Interface mutations in a minibinder against a bacterial SCP2 domain-containing protein

Target, an SCP2 domain-containing protein: MAETTVTGFFESLQEKLAKDPAKLAGLSCVYQFRVGDASYNVTFVDGKAVVAKGEASAPSCTVTMAENDFLALLSGKLNGQMAFMTGKLKVAGDFGLALKLESLLKA

Starting binder, 78 residues: SLYLRKKFNRALELFQELSEEEREEFRKDWEKMIEEAKPKSEKDFDKLFIKALFLILRKKGKMPAEEVEELIKMVDAQ

Backbone model:
Amino acid sequence: MAETTVTGFFESLQEKLAKDPAKLAGLSCVYQFRVGDASYNVTFVDGKAVVAKGEASAPSCTVTMAENDFLALLSGKLNGQMAFMTGKLKVAGDFGLALKLESLLKA
Amino acid sequence: SLYLRKKFNRALELFQELSEEEREEFRKDWEKMIEEAKPKSEKDFDKLFIKALFLILRKKGKMPAEEVEELIKMVDAQ
């Protein structure tokens, strides 16, 4: 029903993550997303997630993808490991956090 | 362990420097490893992926063979 766009995804992400706080327990990190021309960051702290537009000053993990690849990842048409192996998903910083990404985003 | 986590992060950085052809070789190696090991849990799957990553980097001369051999033993001990 809801159109899946990068902007729409991130604008609703904070509320979606709040629905399952158990998934957020123990996370203390900042993800930076660079998707096409858009930038969003997600801060996980104290069992909460805060989503903001733009660049974080000191992200724990930066993920870069083209817009269409990101949407394919969210819809399940593109596997996260395959995206990384084929260069569609680029990671800088703590790569261990990148491994958790797919499950976190599909809340 | 912090040491293994740091080596894994370094390996991911090196993997991103591989050519498209080298990444395709990894995909084929990875598929063979899955077929042979038939991992049944996410933990076993992740361990296998980490080992595959170290092995391709050894094969392509990006990490010393002796270091990779020790790292694989450490992964198996997890």
């Amino acid at each position: 029903m809801a159109e899946t766009t990068v902007t729409g995804f991130f604008e609703s992400l904070q509320e979606k993550l709040a629905k399952d706080p158990a998934k957020l327990a123990g996370l203390s990190c900042v993800y930076q997303f660079r998707v096409g021309d858009a930038s969003y960051n997600v801060t996980f702290v104290d069992g909460k997630a805060v989503v903001a537009k733009g660049e974080a000053s000191a992200p724990s993990c930066t993920v870069t993808m083209a817009e269409n690849d990101f949407l394919a990842l969210l819809s399940g048409k593109l596997n996260g490991q395959m995206a990384f192996m084929t260069g569609k998903l680029k990671v800088a910083g703590d790569f261990g956090l990148a491994l958790k990404l797919e499950s976190l985003l599909k809340a | 362990s912090l040491y293994l986590r740091k080596k894994f992060n370094r390996a991911l950085e090196l993997f991103q420097e591989l050519s498209e052809e080298e990444r395709e070789e990894f995909r084929k190696d990875w598929e063979k490893m899955i077929e042979e090991a038939k991992p049944k849990s996410e933990k076993d799957f992740d361990k296998l992926f980490i080992k595959a990553l170290f092995l391709i980097l050894r094969k392509k001369g990006k990490m010393p063979a002796e270091e990779v051999e020790e790292l694989i033993k450490m992964v198996d001990a997890q």

Every structure and binding outcome here comes from prediction, not measurement. The site combines hydrophobic target side chains (M82, F84, M85, F95 and L99) with the polar Q81 and exposed backbone. Binder helix 1 lies against target F84, M85, F95 and L99, helix 2 meets M82 and M85, and helix 3 reaches Q81. Each round mutates the reference, the best design so far, and is compared with it. The starting binder is the first reference.

1. If R is changed to Y at position 23, binding is likely to be poorer. In the reference, R23 on helix 2 hydrogen-bonds to the backbone of target M85. The variant has no reliable modelled pose, but a rigid ring plausibly cannot place a donor where the flexible arginine does.

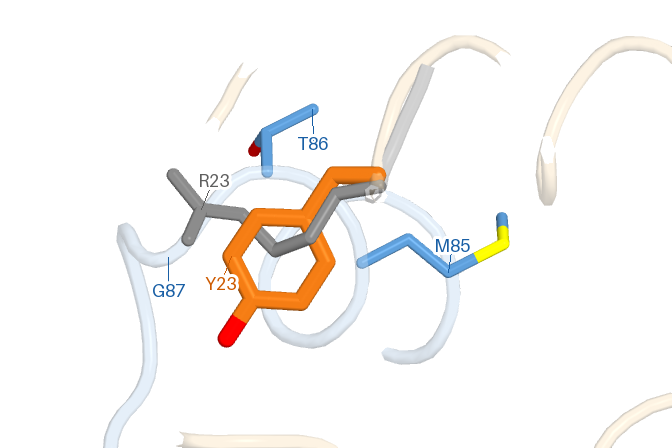
R (gray) to Y (orange) at position 23, overlaid on the reference pose, with target M85, T86 and G87 in blue. Here and below, any dashes link polar atoms that lie close in one sampled model; the discussion ignores those that don't recur across predictions.

2. R to I at position 23 is expected to lower affinity. The isoleucine side chain has no donor for the backbone of target M85. This pose is also uncertain, though both results suggest that the arginine's hydrogen bond matters.

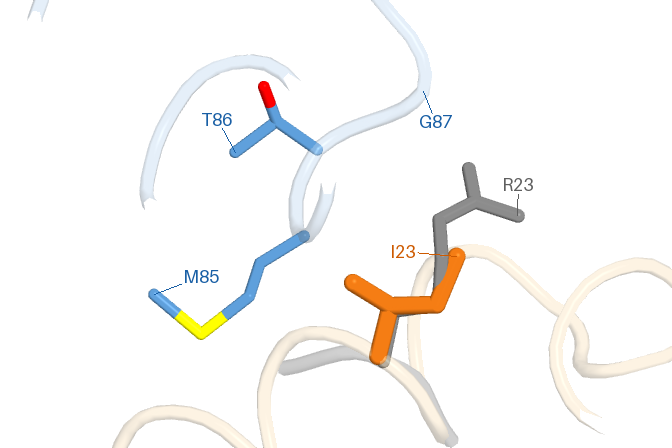
R to I at position 23, overlaid on the reference pose, with target M85, T86 and G87.

3. N to K at position 9: a worse predicted binder. The short amide of N9, on helix 1, hydrogen-bonds to the backbone of target F95. Lysine may be too long to reproduce that geometry, although the variant cannot be placed with confidence.

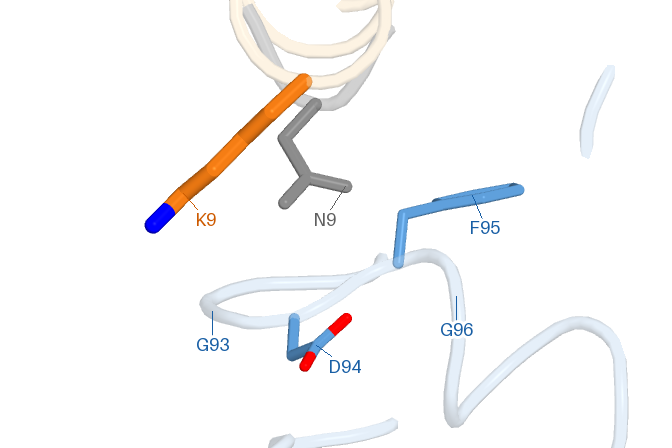
N to K at position 9, with target G93, D94, F95 and G96.

4. The variant with L to W at position 12 is predicted to bind less well. L12, on helix 1, rests against target F84 and F95. No dependable pose emerges for the variant, and the much larger indole may crowd these two rings.

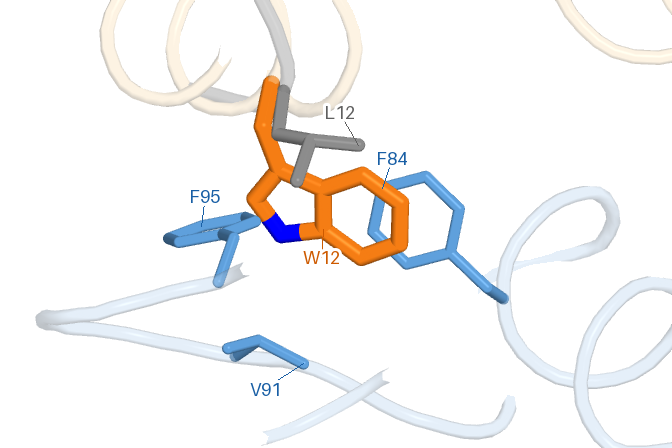
L to W at position 12, overlaid on the reference pose, with target F84, V91 and F95.

5. With F to I at position 49, predicted binding is diminished. F49, on helix 3, lies against target Q81. The new contacts are uncertain, but a smaller, branched side chain probably offers less packing surface than the flat ring.

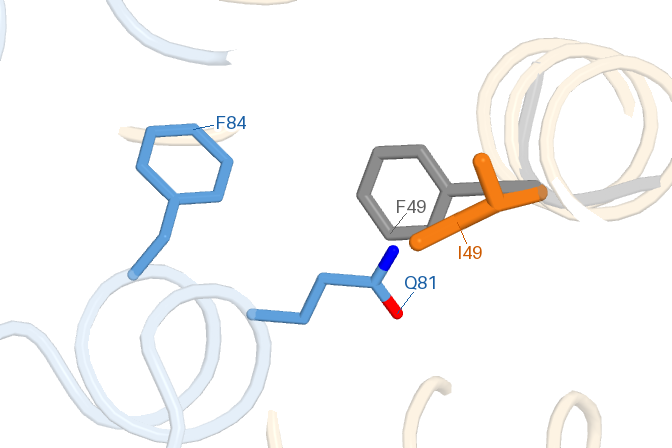
F to I at position 49, overlaid on the reference pose, with target Q81 and F84.

6. If the binder takes on F to M at position 15, its engagement with the target will likely be impaired. F15, on helix 1, contacts target F84 and M85, whose ring and sulfur both suit an aromatic partner. Methionine keeps the hydrophobicity without the ring, and its placement is unresolved.

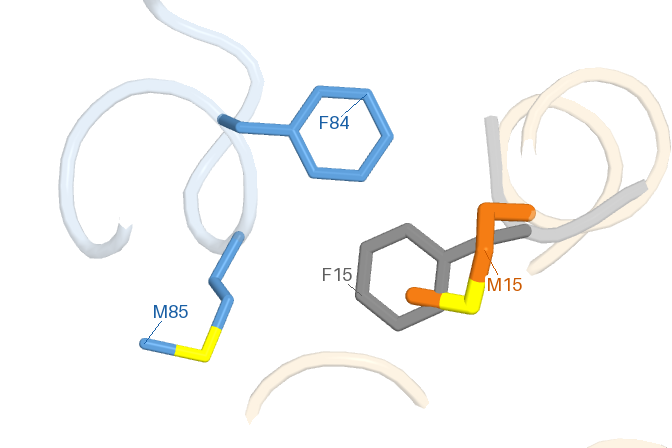
F to M at position 15, overlaid on the reference pose, with target F84 and M85.

7. If F is changed to R at position 45, binding is likely to be comparable. F45, on helix 3, touches target Q81, whereas arginine makes no consistent contact, so this packing appears dispensable. The starting binder remains the reference.

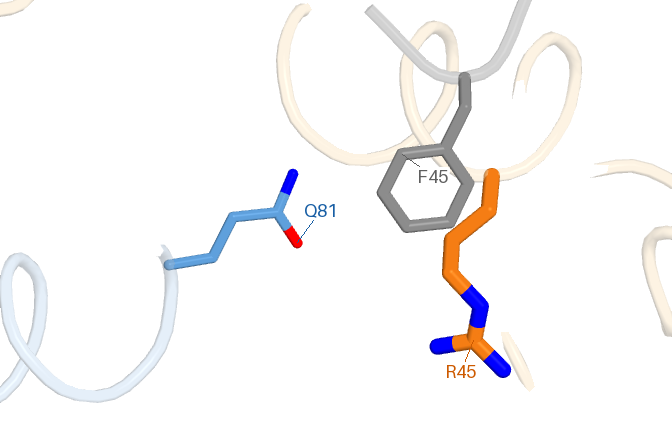
F to R at position 45, with target Q81.

8. F to I at position 8 is expected to raise affinity. F8, on helix 1, sits against target L99, while I8 has no stable partner on the target. Target Q81 also gains contact with binder W30 and loses its packing with F45. The smaller residue may let the binder settle differently, though the contacts do not clearly explain the gain. This variant becomes the reference.

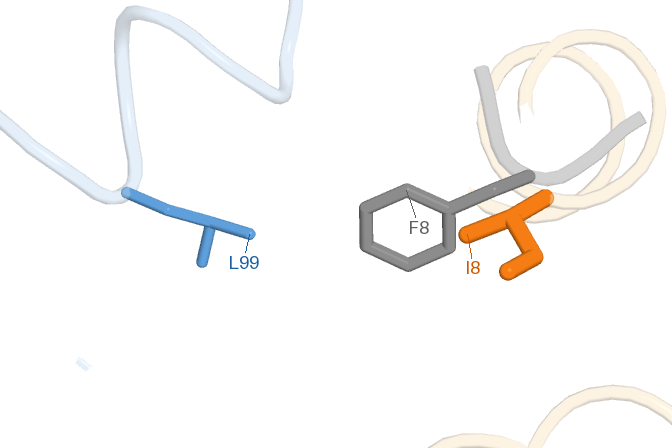
F to I at position 8, with target L99.

9. F to M at position 15, now alongside I8: a worse predicted binder. The ring that meets target F84 and M85 is removed, and again the modelled pose is unreliable. The change at position 8 apparently does not relieve the need for it.

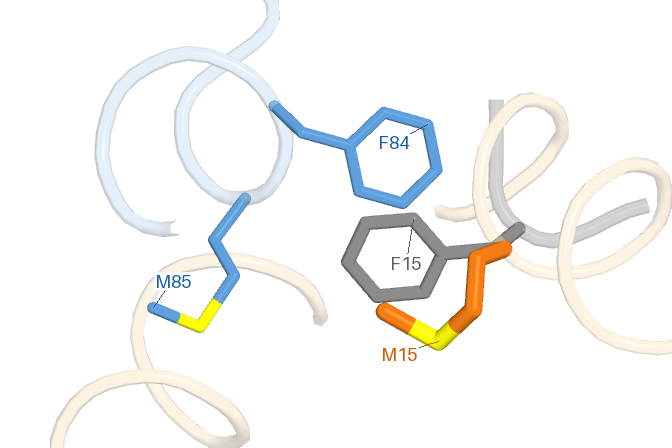
F to M at position 15, with target F84 and M85.

10. The variant with W to Y at position 30 is predicted to bind far better. W30, on helix 2, contacts target Q81 and M85. Y30 only grazes Q81, but binder R27 now packs against M85. The smaller ring may allow helix 2 to fit more comfortably around that methionine. The mutation joins I8 in the reference.

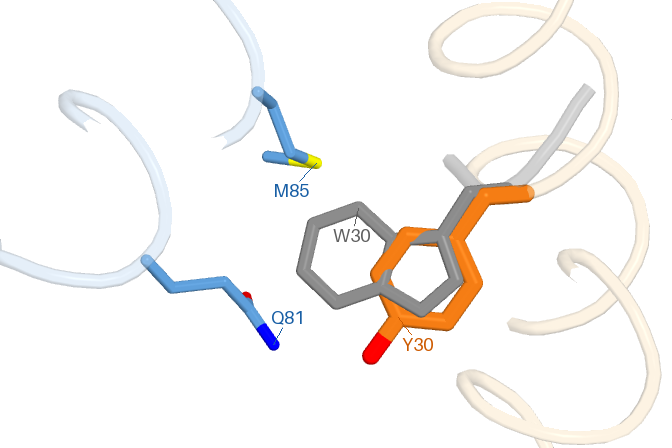
W to Y at position 30, with target Q81 and M85.

11. With F to L at position 15, predicted binding is greatly diminished. Leucine is hydrophobic but lacks the flat face that F15 presents to target F84 and M85. The pose is uncertain, yet the result suggests that hydrophobicity alone is insufficient here.

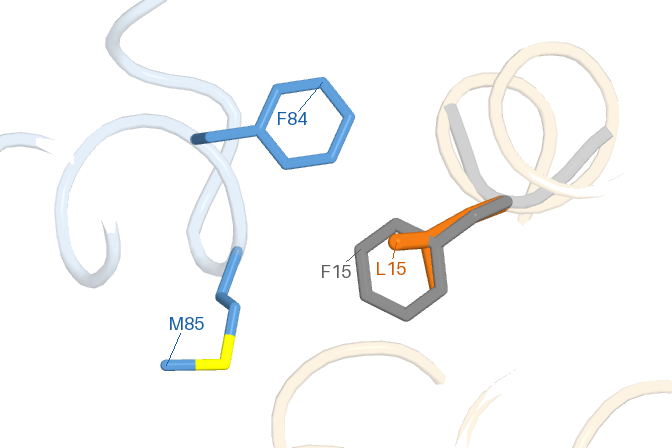
F to L at position 15, with target F84 and M85.

12. If the binder takes on F to M at position 15 with I8 and Y30 present, engagement will likely be severely impaired. M15 still reaches target F84 and M85. Binder Y30 gains a hydrogen bond to target Q81 and contact with M85, while binder N9 loses a backbone hydrogen bond that the reference makes to target G93. Reaching the same partners seems not to replace the ring's fit.

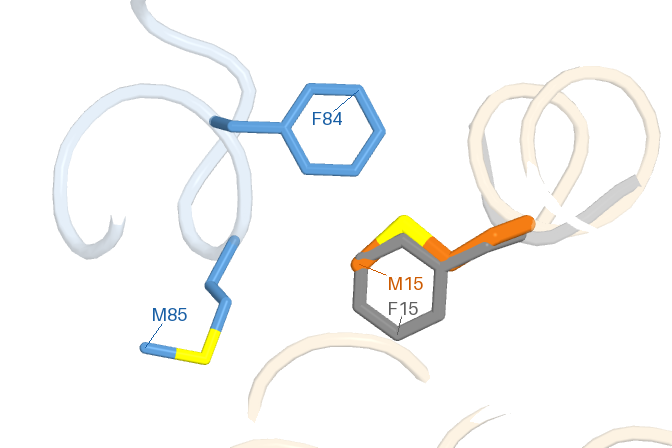
F to M at position 15, with target F84 and M85.

13. If F is changed to V at position 26, binding is likely to be far poorer. F26, on helix 2, presses against target M85, which the short valine scarcely reaches. Binder Y30 adds a hydrogen bond to target Q81 and contacts with M82 and M85, but these apparently cannot compensate for the missing ring.

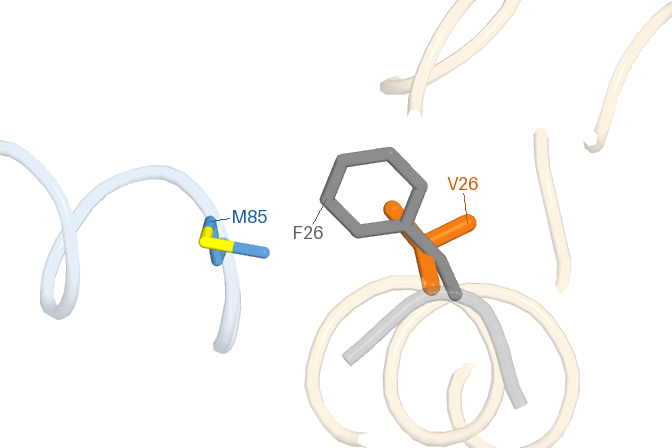
F to V at position 26, with target M85.

14. N to I at position 9 is expected to lower affinity. In this reference, N9 hydrogen-bonds to the backbone of target G93 and F95 and also packs against F95. Isoleucine cannot form those bonds and only brushes F95, G96 and L99. Binder Q16 gains contact with target K90, while binder R27 loses target M85. Together with the lysine result, this points to a need for a short polar side chain.

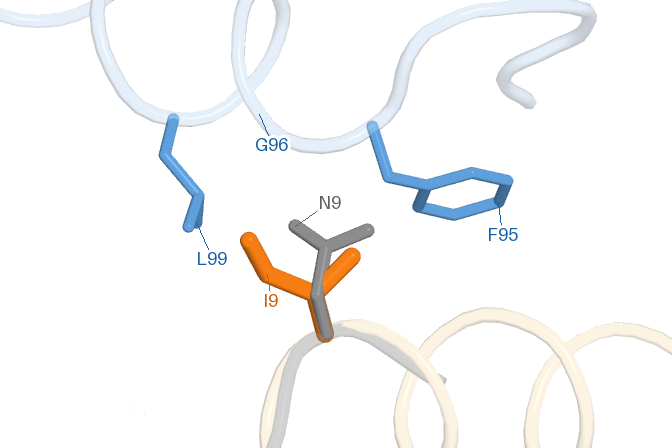
N to I at position 9, with the earlier binder overlaid on the new pose beside target F95, G96 and L99.

15. Y to D at position 30: a worse predicted binder. Y30 makes only light contact with target Q81, and aspartate keeps none. So small a loss hardly explains the result, although a charge near the hydrophobic patch or poorer packing within the binder could contribute.

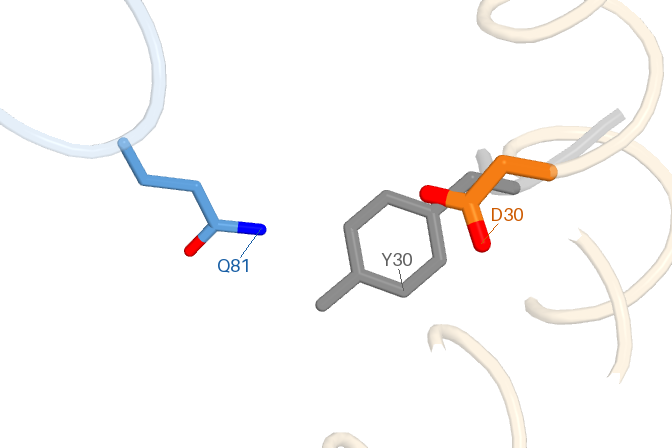
Y to D at position 30, with target Q81.

16. The variant with L to A at position 12 is predicted to bind far better. Alanine keeps the contact with target F95 and gives up F84. Binder I8 now meets target F95, N9 meets target D94, and Y30 hydrogen-bonds to target Q81. Binder N9 loses its bond to target G93, and both N9 and Q16 stop packing against F95. Since tryptophan is worse and alanine better, a small residue probably leaves room for the target's rings. This variant becomes the reference.

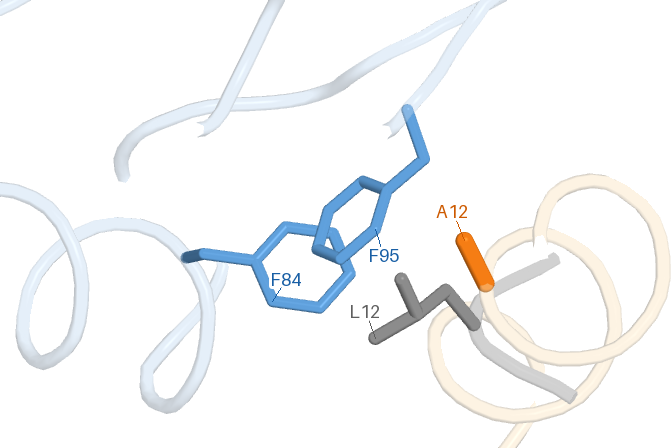
L to A at position 12, with target F84 and F95.

17. With F to L at position 54, predicted binding is preserved. Neither residue at this helix 3 position makes lasting contact with the target, which may explain the tolerance. The reference keeps F54.

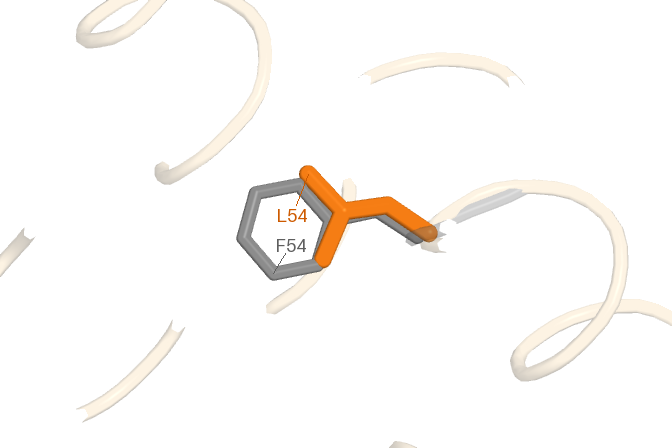
F to L at position 54, with no target residue close enough to be drawn.

18. If the binder takes on F to T at position 45, engagement will likely be unchanged. Both residues only skim target Q81. As with arginine, removing the ring seems to cost little, and the reference stays as it is.

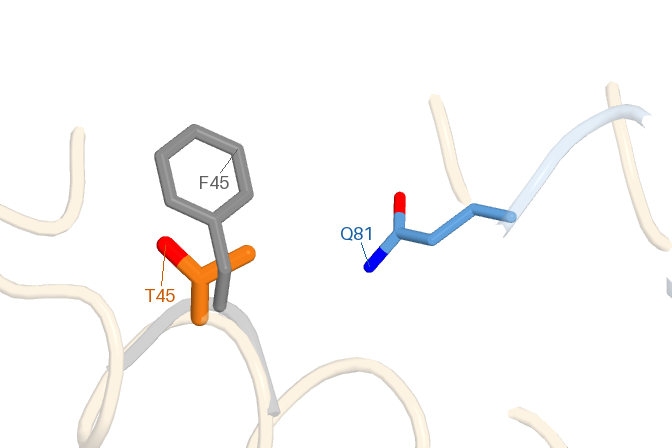
F to T at position 45, with target Q81.

19. If R is changed to S at position 5, binding is likely to be comparable. R5, on helix 1, forms a salt bridge with target D94, while serine has no persistent contact. Water competes for exposed charges, which may make this pair worth little. The mutation is not carried forward.

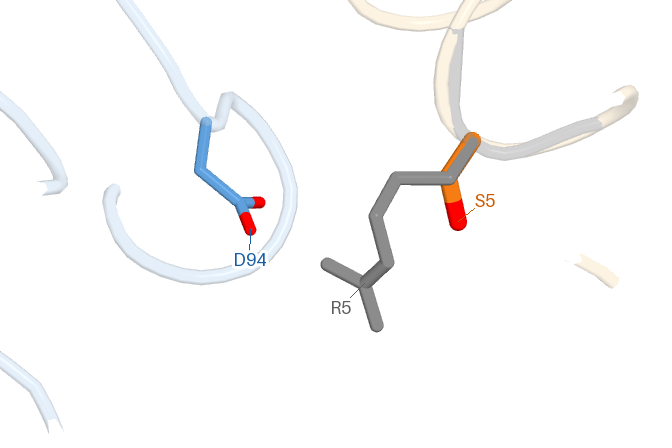
R to S at position 5, with target D94.

The best design is the reference from round 16, predicted to bind far better than the start and modelled with a confident interface. It carries F to I at position 8, L to A at position 12 and W to Y at position 30.

Final binder: SLYLRKKINRAAELFQELSEEEREEFRKDYEKMIEEAKPKSEKDFDKLFIKALFLILRKKGKMPAEEVEELIKMVDAQ

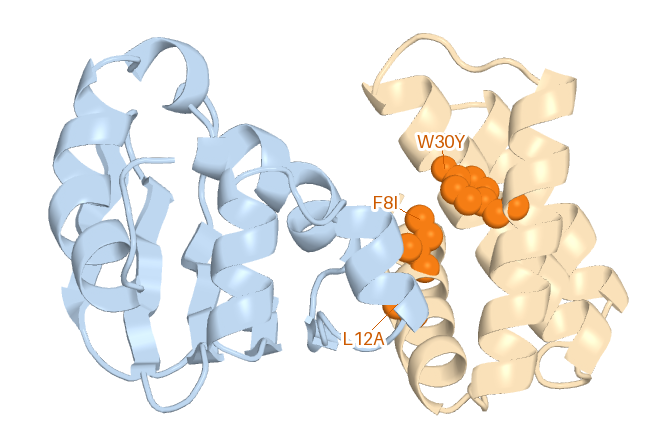
The final complex, with the target pale blue, the binder pale orange and the side chains that differ from the start as orange spheres.

Against this target, the predictions favor phenylalanine at binder positions 15, 26 and 49. In the final model all three meet target M85, F15 also meets F84, and F49 extends to Q81, F84 and F95. They also favor side chains that hydrogen-bond to the target backbone, with N9 reaching F95 and R23 reaching M85. Binder Q16 bonds similarly to target V91, R27 lies against target M82 and M85, L53 against target F95, and D46 and I50 against target L99, although no mutation tests these positions.

Around those anchors, the predictions favor less bulk: isoleucine at position 8 and alanine at 12 beside target F95, and tyrosine at 30 beside target Q81. Binder positions 5, 45 and 54 tolerate the replacements tried. The changes predicted to be best avoided are a large side chain at 12, aliphatic replacements for the rings at 15, 26 and 49, aspartate at 30, and loss of the asparagine at 9 or the arginine at 23.